# Side-chain substitutions in a minibinder against a maltogenic amylase-like domain

The target was the maltogenic amylase-like C-terminal domain-containing protein from a Chloroflexota bacterium.

Target sequence: MSDSALFVPPDVVEKWQNALRTREPRALELAYALALALPAEDVAAALLPPTYNAMDTASVEMSSAARALLLEANAKYDALRRGAFKQVDLGNHQVLGFERFGEGEKLLIINNLSAQSQPLKFRDHAGREGWDILNRVEFIFPARVQLEPYEFLWLLVE

Starting binder sequence: MKKEYEEEIEVDGEIYKHTFIIYTDDKGEKYPSMRYNRNQKIKEKNSKELSKKIYKILRKLEK

The two are predicted to dock like this:
Amino acid sequence: MSDSALFVPPDVVEKWQNALRTREPRALELAYALALALPAEDVAAALLPPTYNAMDTASVEMSSAARALLLEANAKYDALRRGAFKQVDLGNHQVLGFERFGEGEKLLIINNLSAQSQPLKFRDHAGREGWDILNRVEFIFPARVQLEPYEFLWLLVE
Amino acid sequence: MKKEYEEEIEVDGEIYKHTFIIYTDDKGEKYPSMRYNRNQKIKEKNSKELSKKIYKILRKLEK
Repeated sequence: MSDSALFVPPDVVEKWQNALRTREPRALELAYALALALPAEDVAAALLPPTYNAMDTASVEMSSAARALLLEANAKYDALRRGAFKQVDLGNHQVLGFERFGEGEKLLIINNLSAQSQPLKFRDHAGREGWDILNRVEFIFPARVQLEPYEFLWLLVE
Repeated sequence: MKKEYEEEIEVDGEIYKHTFIIYTDDKGEKYPSMRYNRNQKIKEKNSKELSKKIYKILRKLEK
């Protein structure tokens, strides 16, 4: 229970939920991705309230290609479905970072919950190799990155 | 400040396009975007070297 706890500052959650309520397309896509990447319904409830059905809403607002990409990635990586969960501090309150891991896989999941581009500095990851699951490209961590509004990354780091 | 420009990157005779989106903060530090061209097919044999060349460009920009 406590290892699955998710903390996002209340003002960030409030603005995030407003973006969902107003059906901002990028927020709806991110909500769909979060529903597939977060481990349990009670963890996801911090960002996706019980009365909100991200899967149904996103299927109306997302292209079938975008949905298929996320579903395929979820099916391929067991860590996303049954793996452990650990929130990570990326040094930016607007950006939710967490790991999903198990069976020799470790994924770093990064999410800009805000309507503004957000900076990150990679202290421990800079120069490390990884695989960008959604863009399907090999990737080397830069020292710094800027995330577009509601941008999310699914990175295989082990 | 945000600047966007496309670069052509050669790997083993193949030309790959990469769009750099670079944010510069008040101190002059550069923050690249993670955007990739999903329509571009990258030969598996070139993937790692392409990632290294992109990274080297980003390292030079950080100076």

All structures and changes in binding described here were predicted by computation, and none was checked by experiment.

## Design 1: S47A

Ser47, in the binder's helix, lay against the target's Glu138 and hydrogen-bonded to it. The calculation disfavored S47A relative to the starting binder, which remained the parent sequence. Alanine only grazed the target's Arg136 and Val137, and the missing hydroxyl bond was the likely cost.

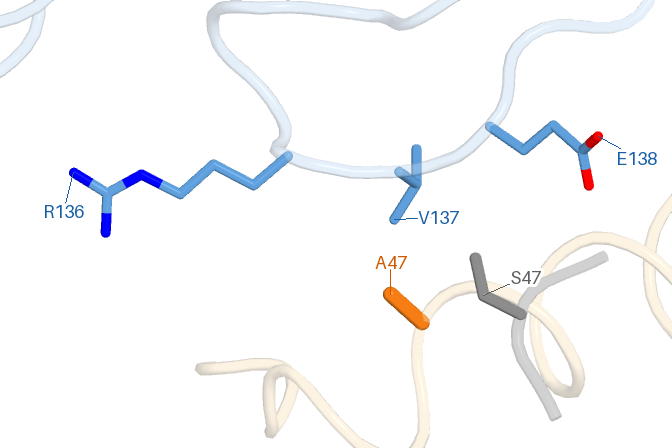
S47A beside target Arg136, Val137 and Glu138, with the old side chain gray, the new one orange and target residues blue. Each close-up shows one of several predicted models, with close polar atoms joined by dashes; the text goes by what most predictions agree on, which may be fewer bonds.

## Design 2: S51G

One helical turn along, S51G removed a side chain that rested on the target's Glu138 and Phe139. The calculation was essentially indifferent, and the parent sequence was kept. Glycine made only glancing contacts, but the binder's Tyr23 gained packing against target Glu148, which may have helped compensate.

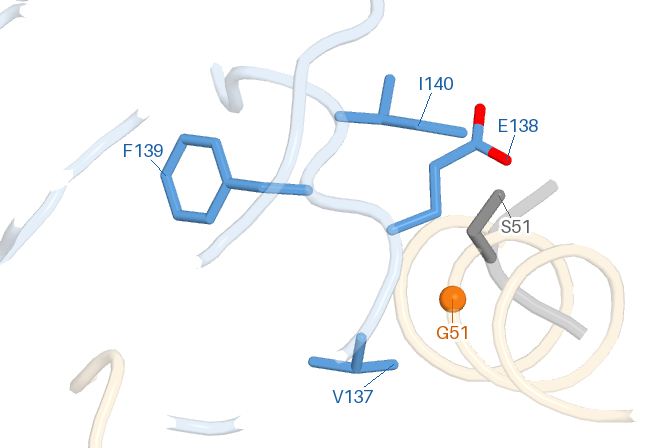
S51G with target residues Val137 through Ile140.

## Design 3: S47H

S47H put an imidazole ring in place of the serine bonded to target Glu138. This design was strongly disfavored. Histidine leaned on the target's Trp131 and Arg136 and bonded to the latter's backbone. As with alanine, the bond to Glu138 was gone, and the new contacts apparently could not replace it.

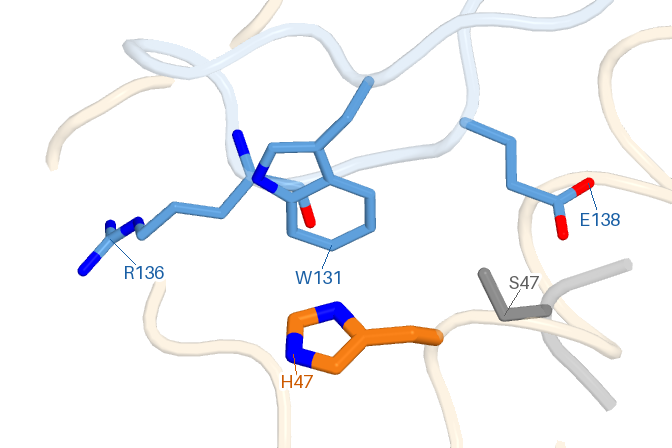
S47H with target Trp131, Arg136 and Glu138.

## Design 4: Y36F

The binder's loop residue Tyr36 touched the target's Asn135 and Val137, and Y36F deleted its hydroxyl. The calculation disfavored the change. Phenylalanine kept both neighbors, but the binder shifted and its Lys30 lost a backbone hydrogen bond to target Arg144. The local contacts did not explain the shift.

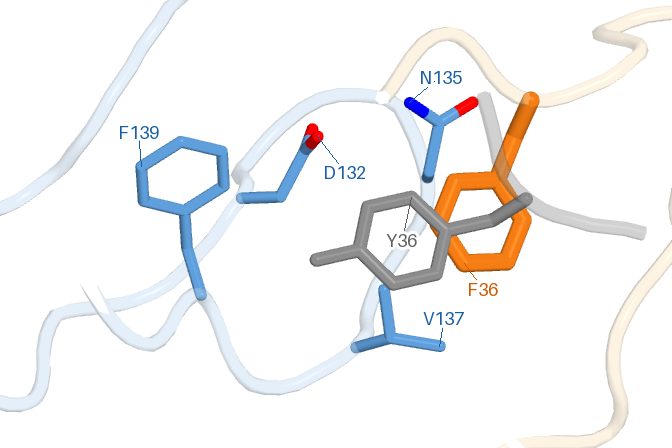
Y36F with target Asp132, Asn135, Val137 and Phe139.

## Design 5: E62R

E62R reversed the charge at the end of the binder's helix, where Glu62 brushed the target's Pro142, Ala143 and Arg144. The substitution was disfavored. Arginine only skimmed Pro142, and the binder moved, breaking the salt bridge from its Glu29 to target Lys121. A positive charge may have been unwelcome near Arg144.

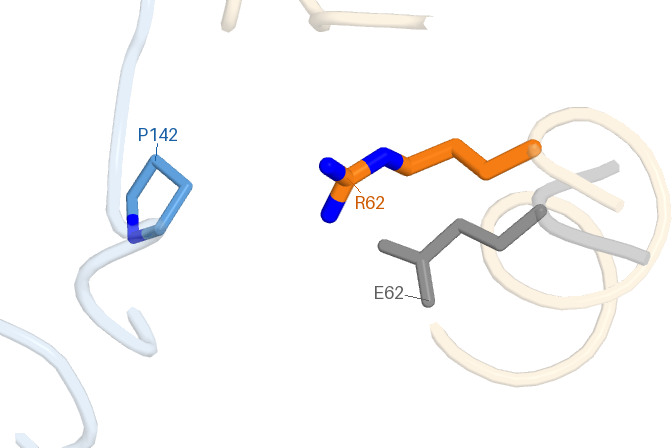
E62R near target Pro142, with the old binder laid onto the new pose.

## Design 6: R38K

Arg38, in a binder loop, contacted and hydrogen-bonded to the target's Asn135. R38K preserved the charge, yet the calculation strongly disfavored it. Lysine lay against target Phe152 instead, and the pose shifted. Charge alone seemed insufficient, perhaps because the flat guanidinium group offered bonding geometry that an amine could not match.

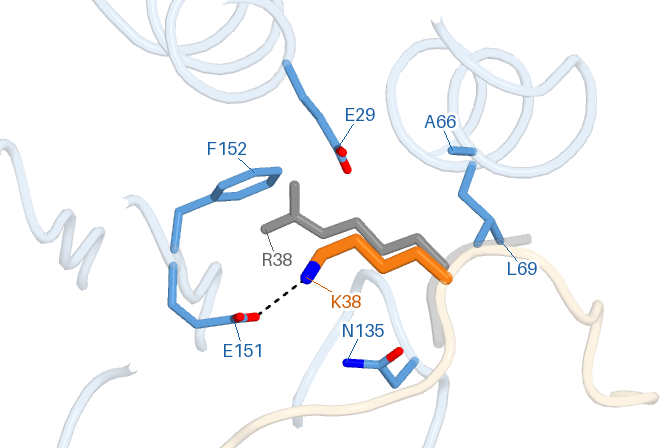
R38K with the target's Glu29, Ala66, Leu69, Asn135, Glu151 and Phe152, the old binder laid onto the new pose.

## Design 7: S51Y

S51Y introduced an aromatic ring where the binder's serine met target Glu138 and Phe139. It was heavily disfavored. Tyrosine contacted target Val137 instead, and the binder's Lys48 lost its backbone hydrogen bond to Glu138. The ring probably kept the helix from sitting close to the target strand.

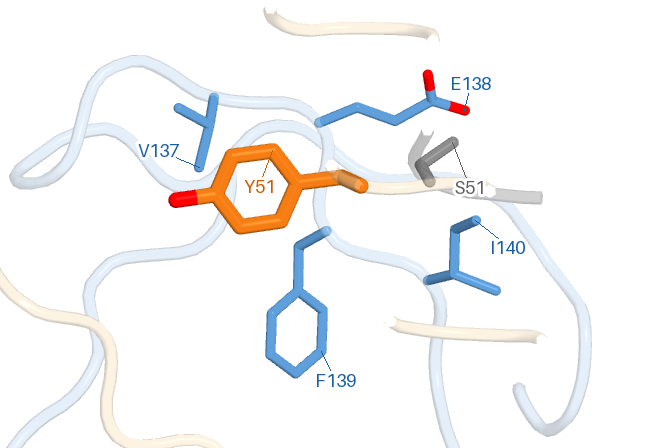
S51Y with target residues Val137 through Ile140.

## Design 8: Y55W

Tyr55 of the binder's helix nestled against the target's Gly127, Ile140 and Phe141. Enlarging it with Y55W was strongly disfavored. Tryptophan bonded to the backbone of target Glu138 and covered Phe139, Ile140 and Pro142, but left Gly127 and Phe141. The larger ring apparently did not fit the tyrosine's site.

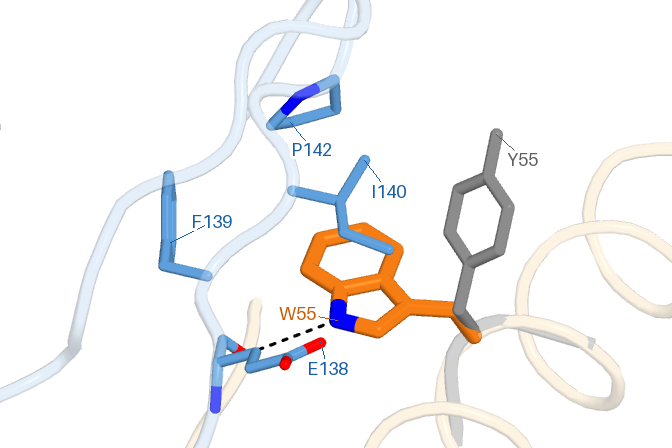
Y55W with target Glu138, Phe139, Ile140 and Pro142, the old binder laid onto the new pose.

## Design 9: S33M

S33M lengthened a residue in the binder's third strand that had only faint contact with target Val145 and Gln146. The calculation disfavored it. Methionine spread over the target's Pro119 and Arg144 through Gln146, but the binder shifted and its Tyr23 let go of Gln146 and Glu148. The added bulk seemed to displace existing interactions.

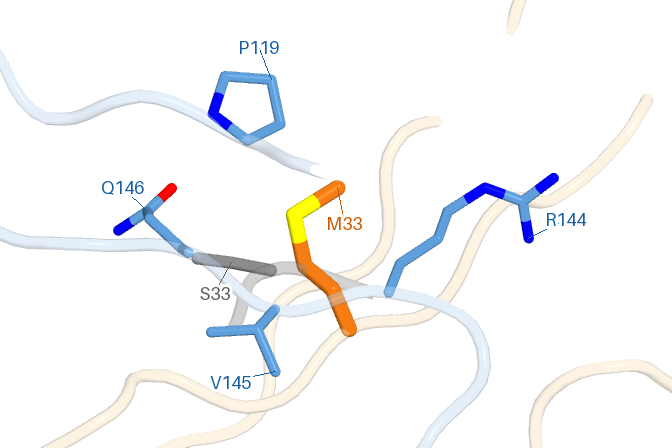
S33M with target Pro119, Arg144, Val145 and Gln146, the old binder laid onto the new pose.

## Design 10: E29Q

Glu29, in the same binder strand, formed a salt bridge with target Lys121. Neutralizing it with E29Q was disfavored. Glutamine found no lasting partner and the pose moved, suggesting that the charge pair had helped position the strand.

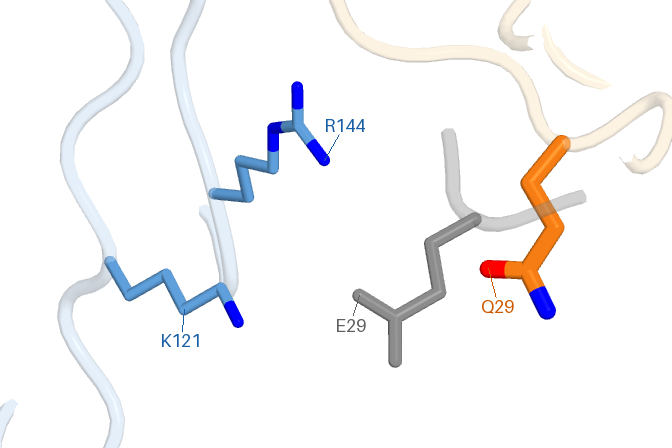
E29Q with target Lys121 and Arg144.

## Design 11: P32V

Pro32, also in the third strand, touched the target's Pro142 and Arg144 and shared a backbone hydrogen bond with Gln146. P32V was favored by the calculation and became the parent sequence. Valine kept the Pro142 contact and paired its backbone with both Arg144 and Gln146, while the binder's Glu29 gained a salt bridge to Arg144. Unlike proline, valine has a backbone NH to donate, and its branched side chain suits a strand, so better strand pairing was the likely reason.

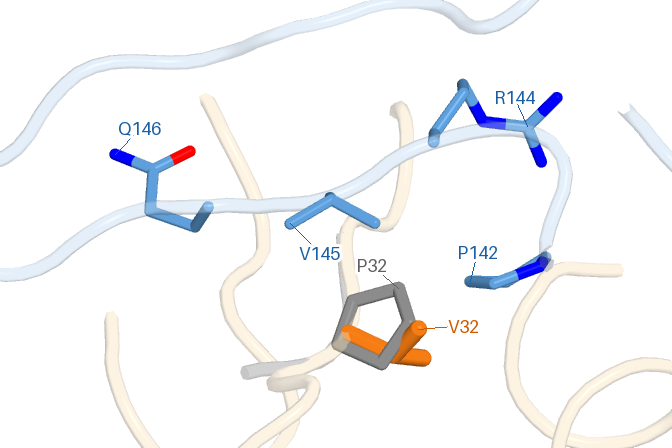
P32V with target Pro142, Arg144, Val145 and Gln146.

## Design 12: E62M

In the new parent sequence, Glu62 lay against target Ala143 and hydrogen-bonded to the backbone of Ala143 and Arg144. E62M was strongly disfavored on this background. Methionine scarcely reached Arg144, and the binder's Lys2 and Tyr23 lost contacts with target Glu148. Losing the carboxylate may have contributed, though the wider rearrangement left the cause uncertain.

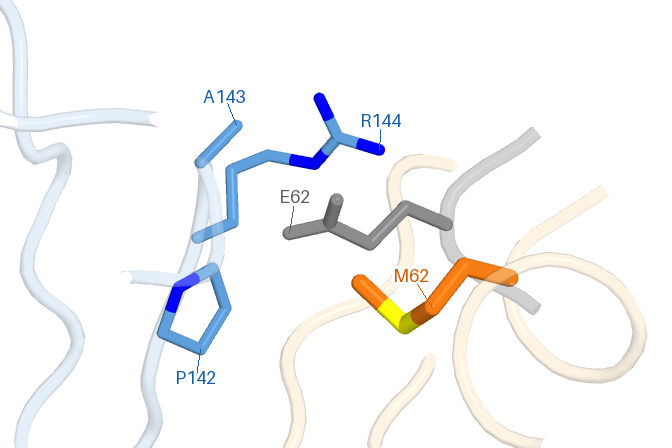
E62M with target Pro142, Ala143 and Arg144.

## Design 13: E29Q

E29Q was tried again now that the binder's Glu29 bridged both Lys121 and Arg144 of the target. Once more the calculation disfavored it. Glutamine still touched Arg144 but formed neither salt bridge. With no other contacts changing, this pointed more directly to the value of the negative charge.

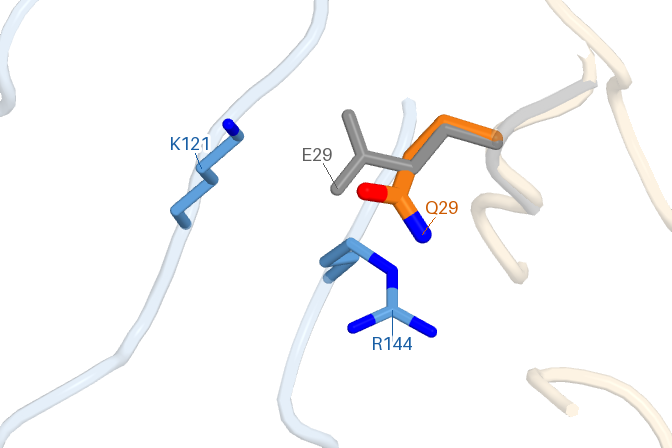
E29Q on the Val32 background, with target Lys121 and Arg144.

## Design 14: R59L

R59L replaced a residue in the binder's helix that had no persistent contact with the target. The calculation favored this design, and it became the parent sequence, carrying P32V with it. Leucine likewise stayed clear of the target, although the binder's Glu62 gained packing against target Arg144. The contacts explained little, so any benefit was probably indirect, perhaps through the helix itself.

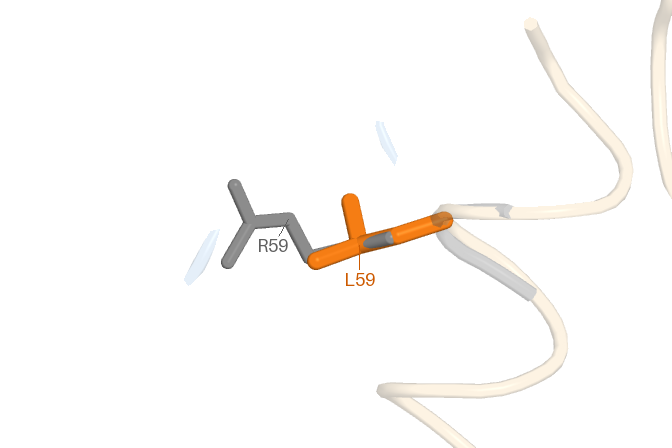
R59L, with no target residue close enough to be drawn.

## Design 15: S51G

The binder's Ser51 still rested on target Glu138 and Phe139 when S51G was repeated. This time it was strongly disfavored. Glycine made only marginal contact with Glu138 and Ile140, and the binder's Lys2 and Tyr23 lost contacts with target Glu148. Given the earlier neutral result, the cost of a missing side chain and a more flexible helix seemed to depend on the background.

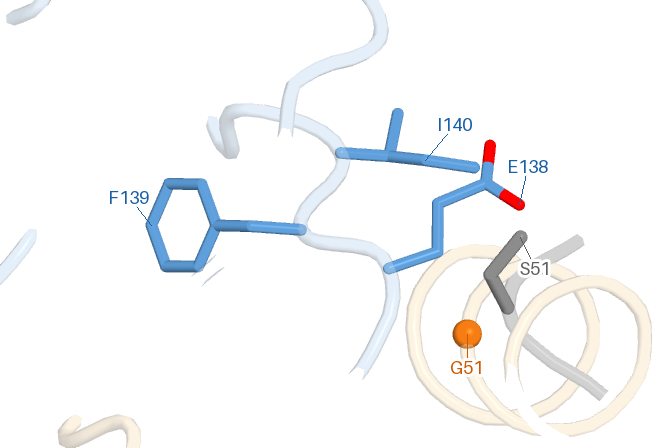
S51G on the Val32 and Leu59 background, with target Glu138, Phe139 and Ile140.

## Design 16: E62M

E62M was also repeated, removing a binder glutamate that both contacted and hydrogen-bonded to target Ala143 and Arg144. It was neither favored nor disfavored, and the parent sequence stood. Methionine lost the hydrogen bonds but now lay firmly against Arg144. That contact may have offset the loss, suggesting that the carboxylate was not always needed.

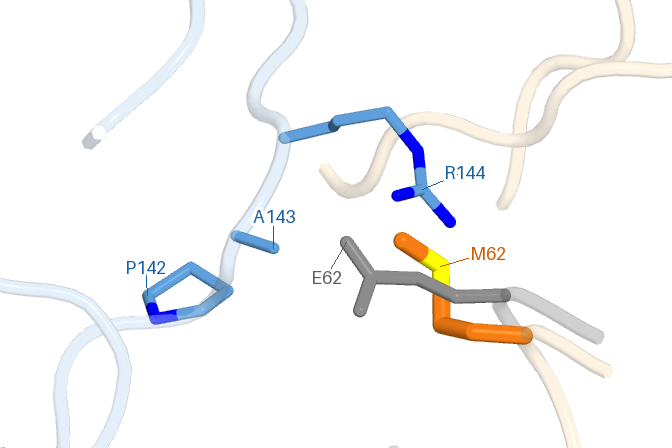
E62M on the Val32 and Leu59 background, with target Pro142, Ala143 and Arg144.

## Design 17: S51T

S51T added a methyl group to the binder serine facing target Glu138 and Phe139. The calculation strongly disfavored it. Threonine kept these contacts, reached Ile140 and bonded to the Glu138 backbone. However, the binder's Lys48 lost its salt bridge to target Glu129, and its Tyr55 left Phe141. Even a small branch apparently disturbed the seating of the helix.

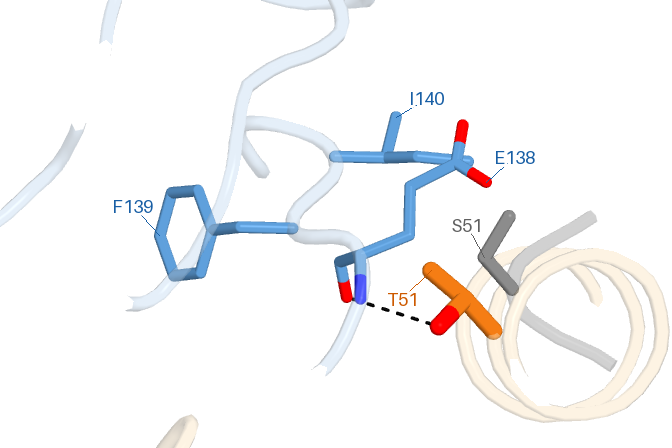
S51T with target Glu138, Phe139 and Ile140.

## What the predictions favored

The best design was P32V+R59L, which was strongly favored over the starting binder and had a confidently predicted interface.

Final binder sequence: MKKEYEEEIEVDGEIYKHTFIIYTDDKGEKYVSMRYNRNQKIKEKNSKELSKKIYKILLKLEK

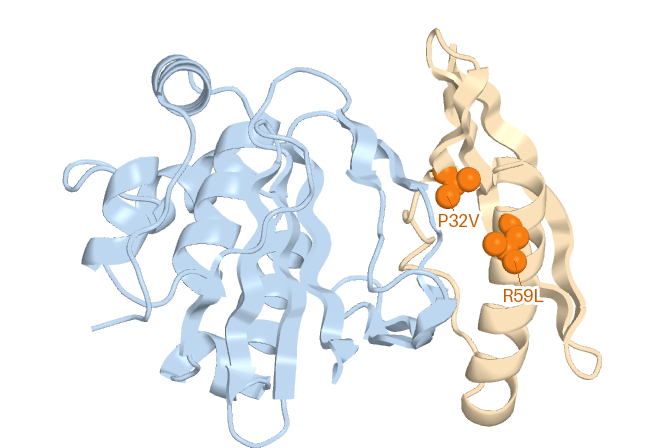
The final complex, with the target pale blue, the binder pale orange and the substituted side chains as orange spheres.

The predictions favored a binder strand paired with the target's Arg144 and Gln146, with valine supplying a backbone NH at position 32. Around it, they preferred an acid at binder position 29 for target Lys121 and Arg144, and a small residue at 33. The binder's Tyr23, Tyr31 and Met34 added packing but were never varied. In the binder's loop, Tyr36 and Arg38 suited the surface around target Asn135 better than their close analogues.

Along the binder's helix, the calculation preferred serines at 47 and 51 facing target Glu138, tyrosine at 55 against Ile140 and Phe141, and leucine over arginine at 59. Glutamate was the safest choice at 62, since methionine, like glycine at 51, was tolerated on only one background. The changes to avoid were added bulk at 33, 47, 51 or 55, loss of the hydroxyl at 36 or 47, lysine at 38, loss of charge at 29 and arginine at 62.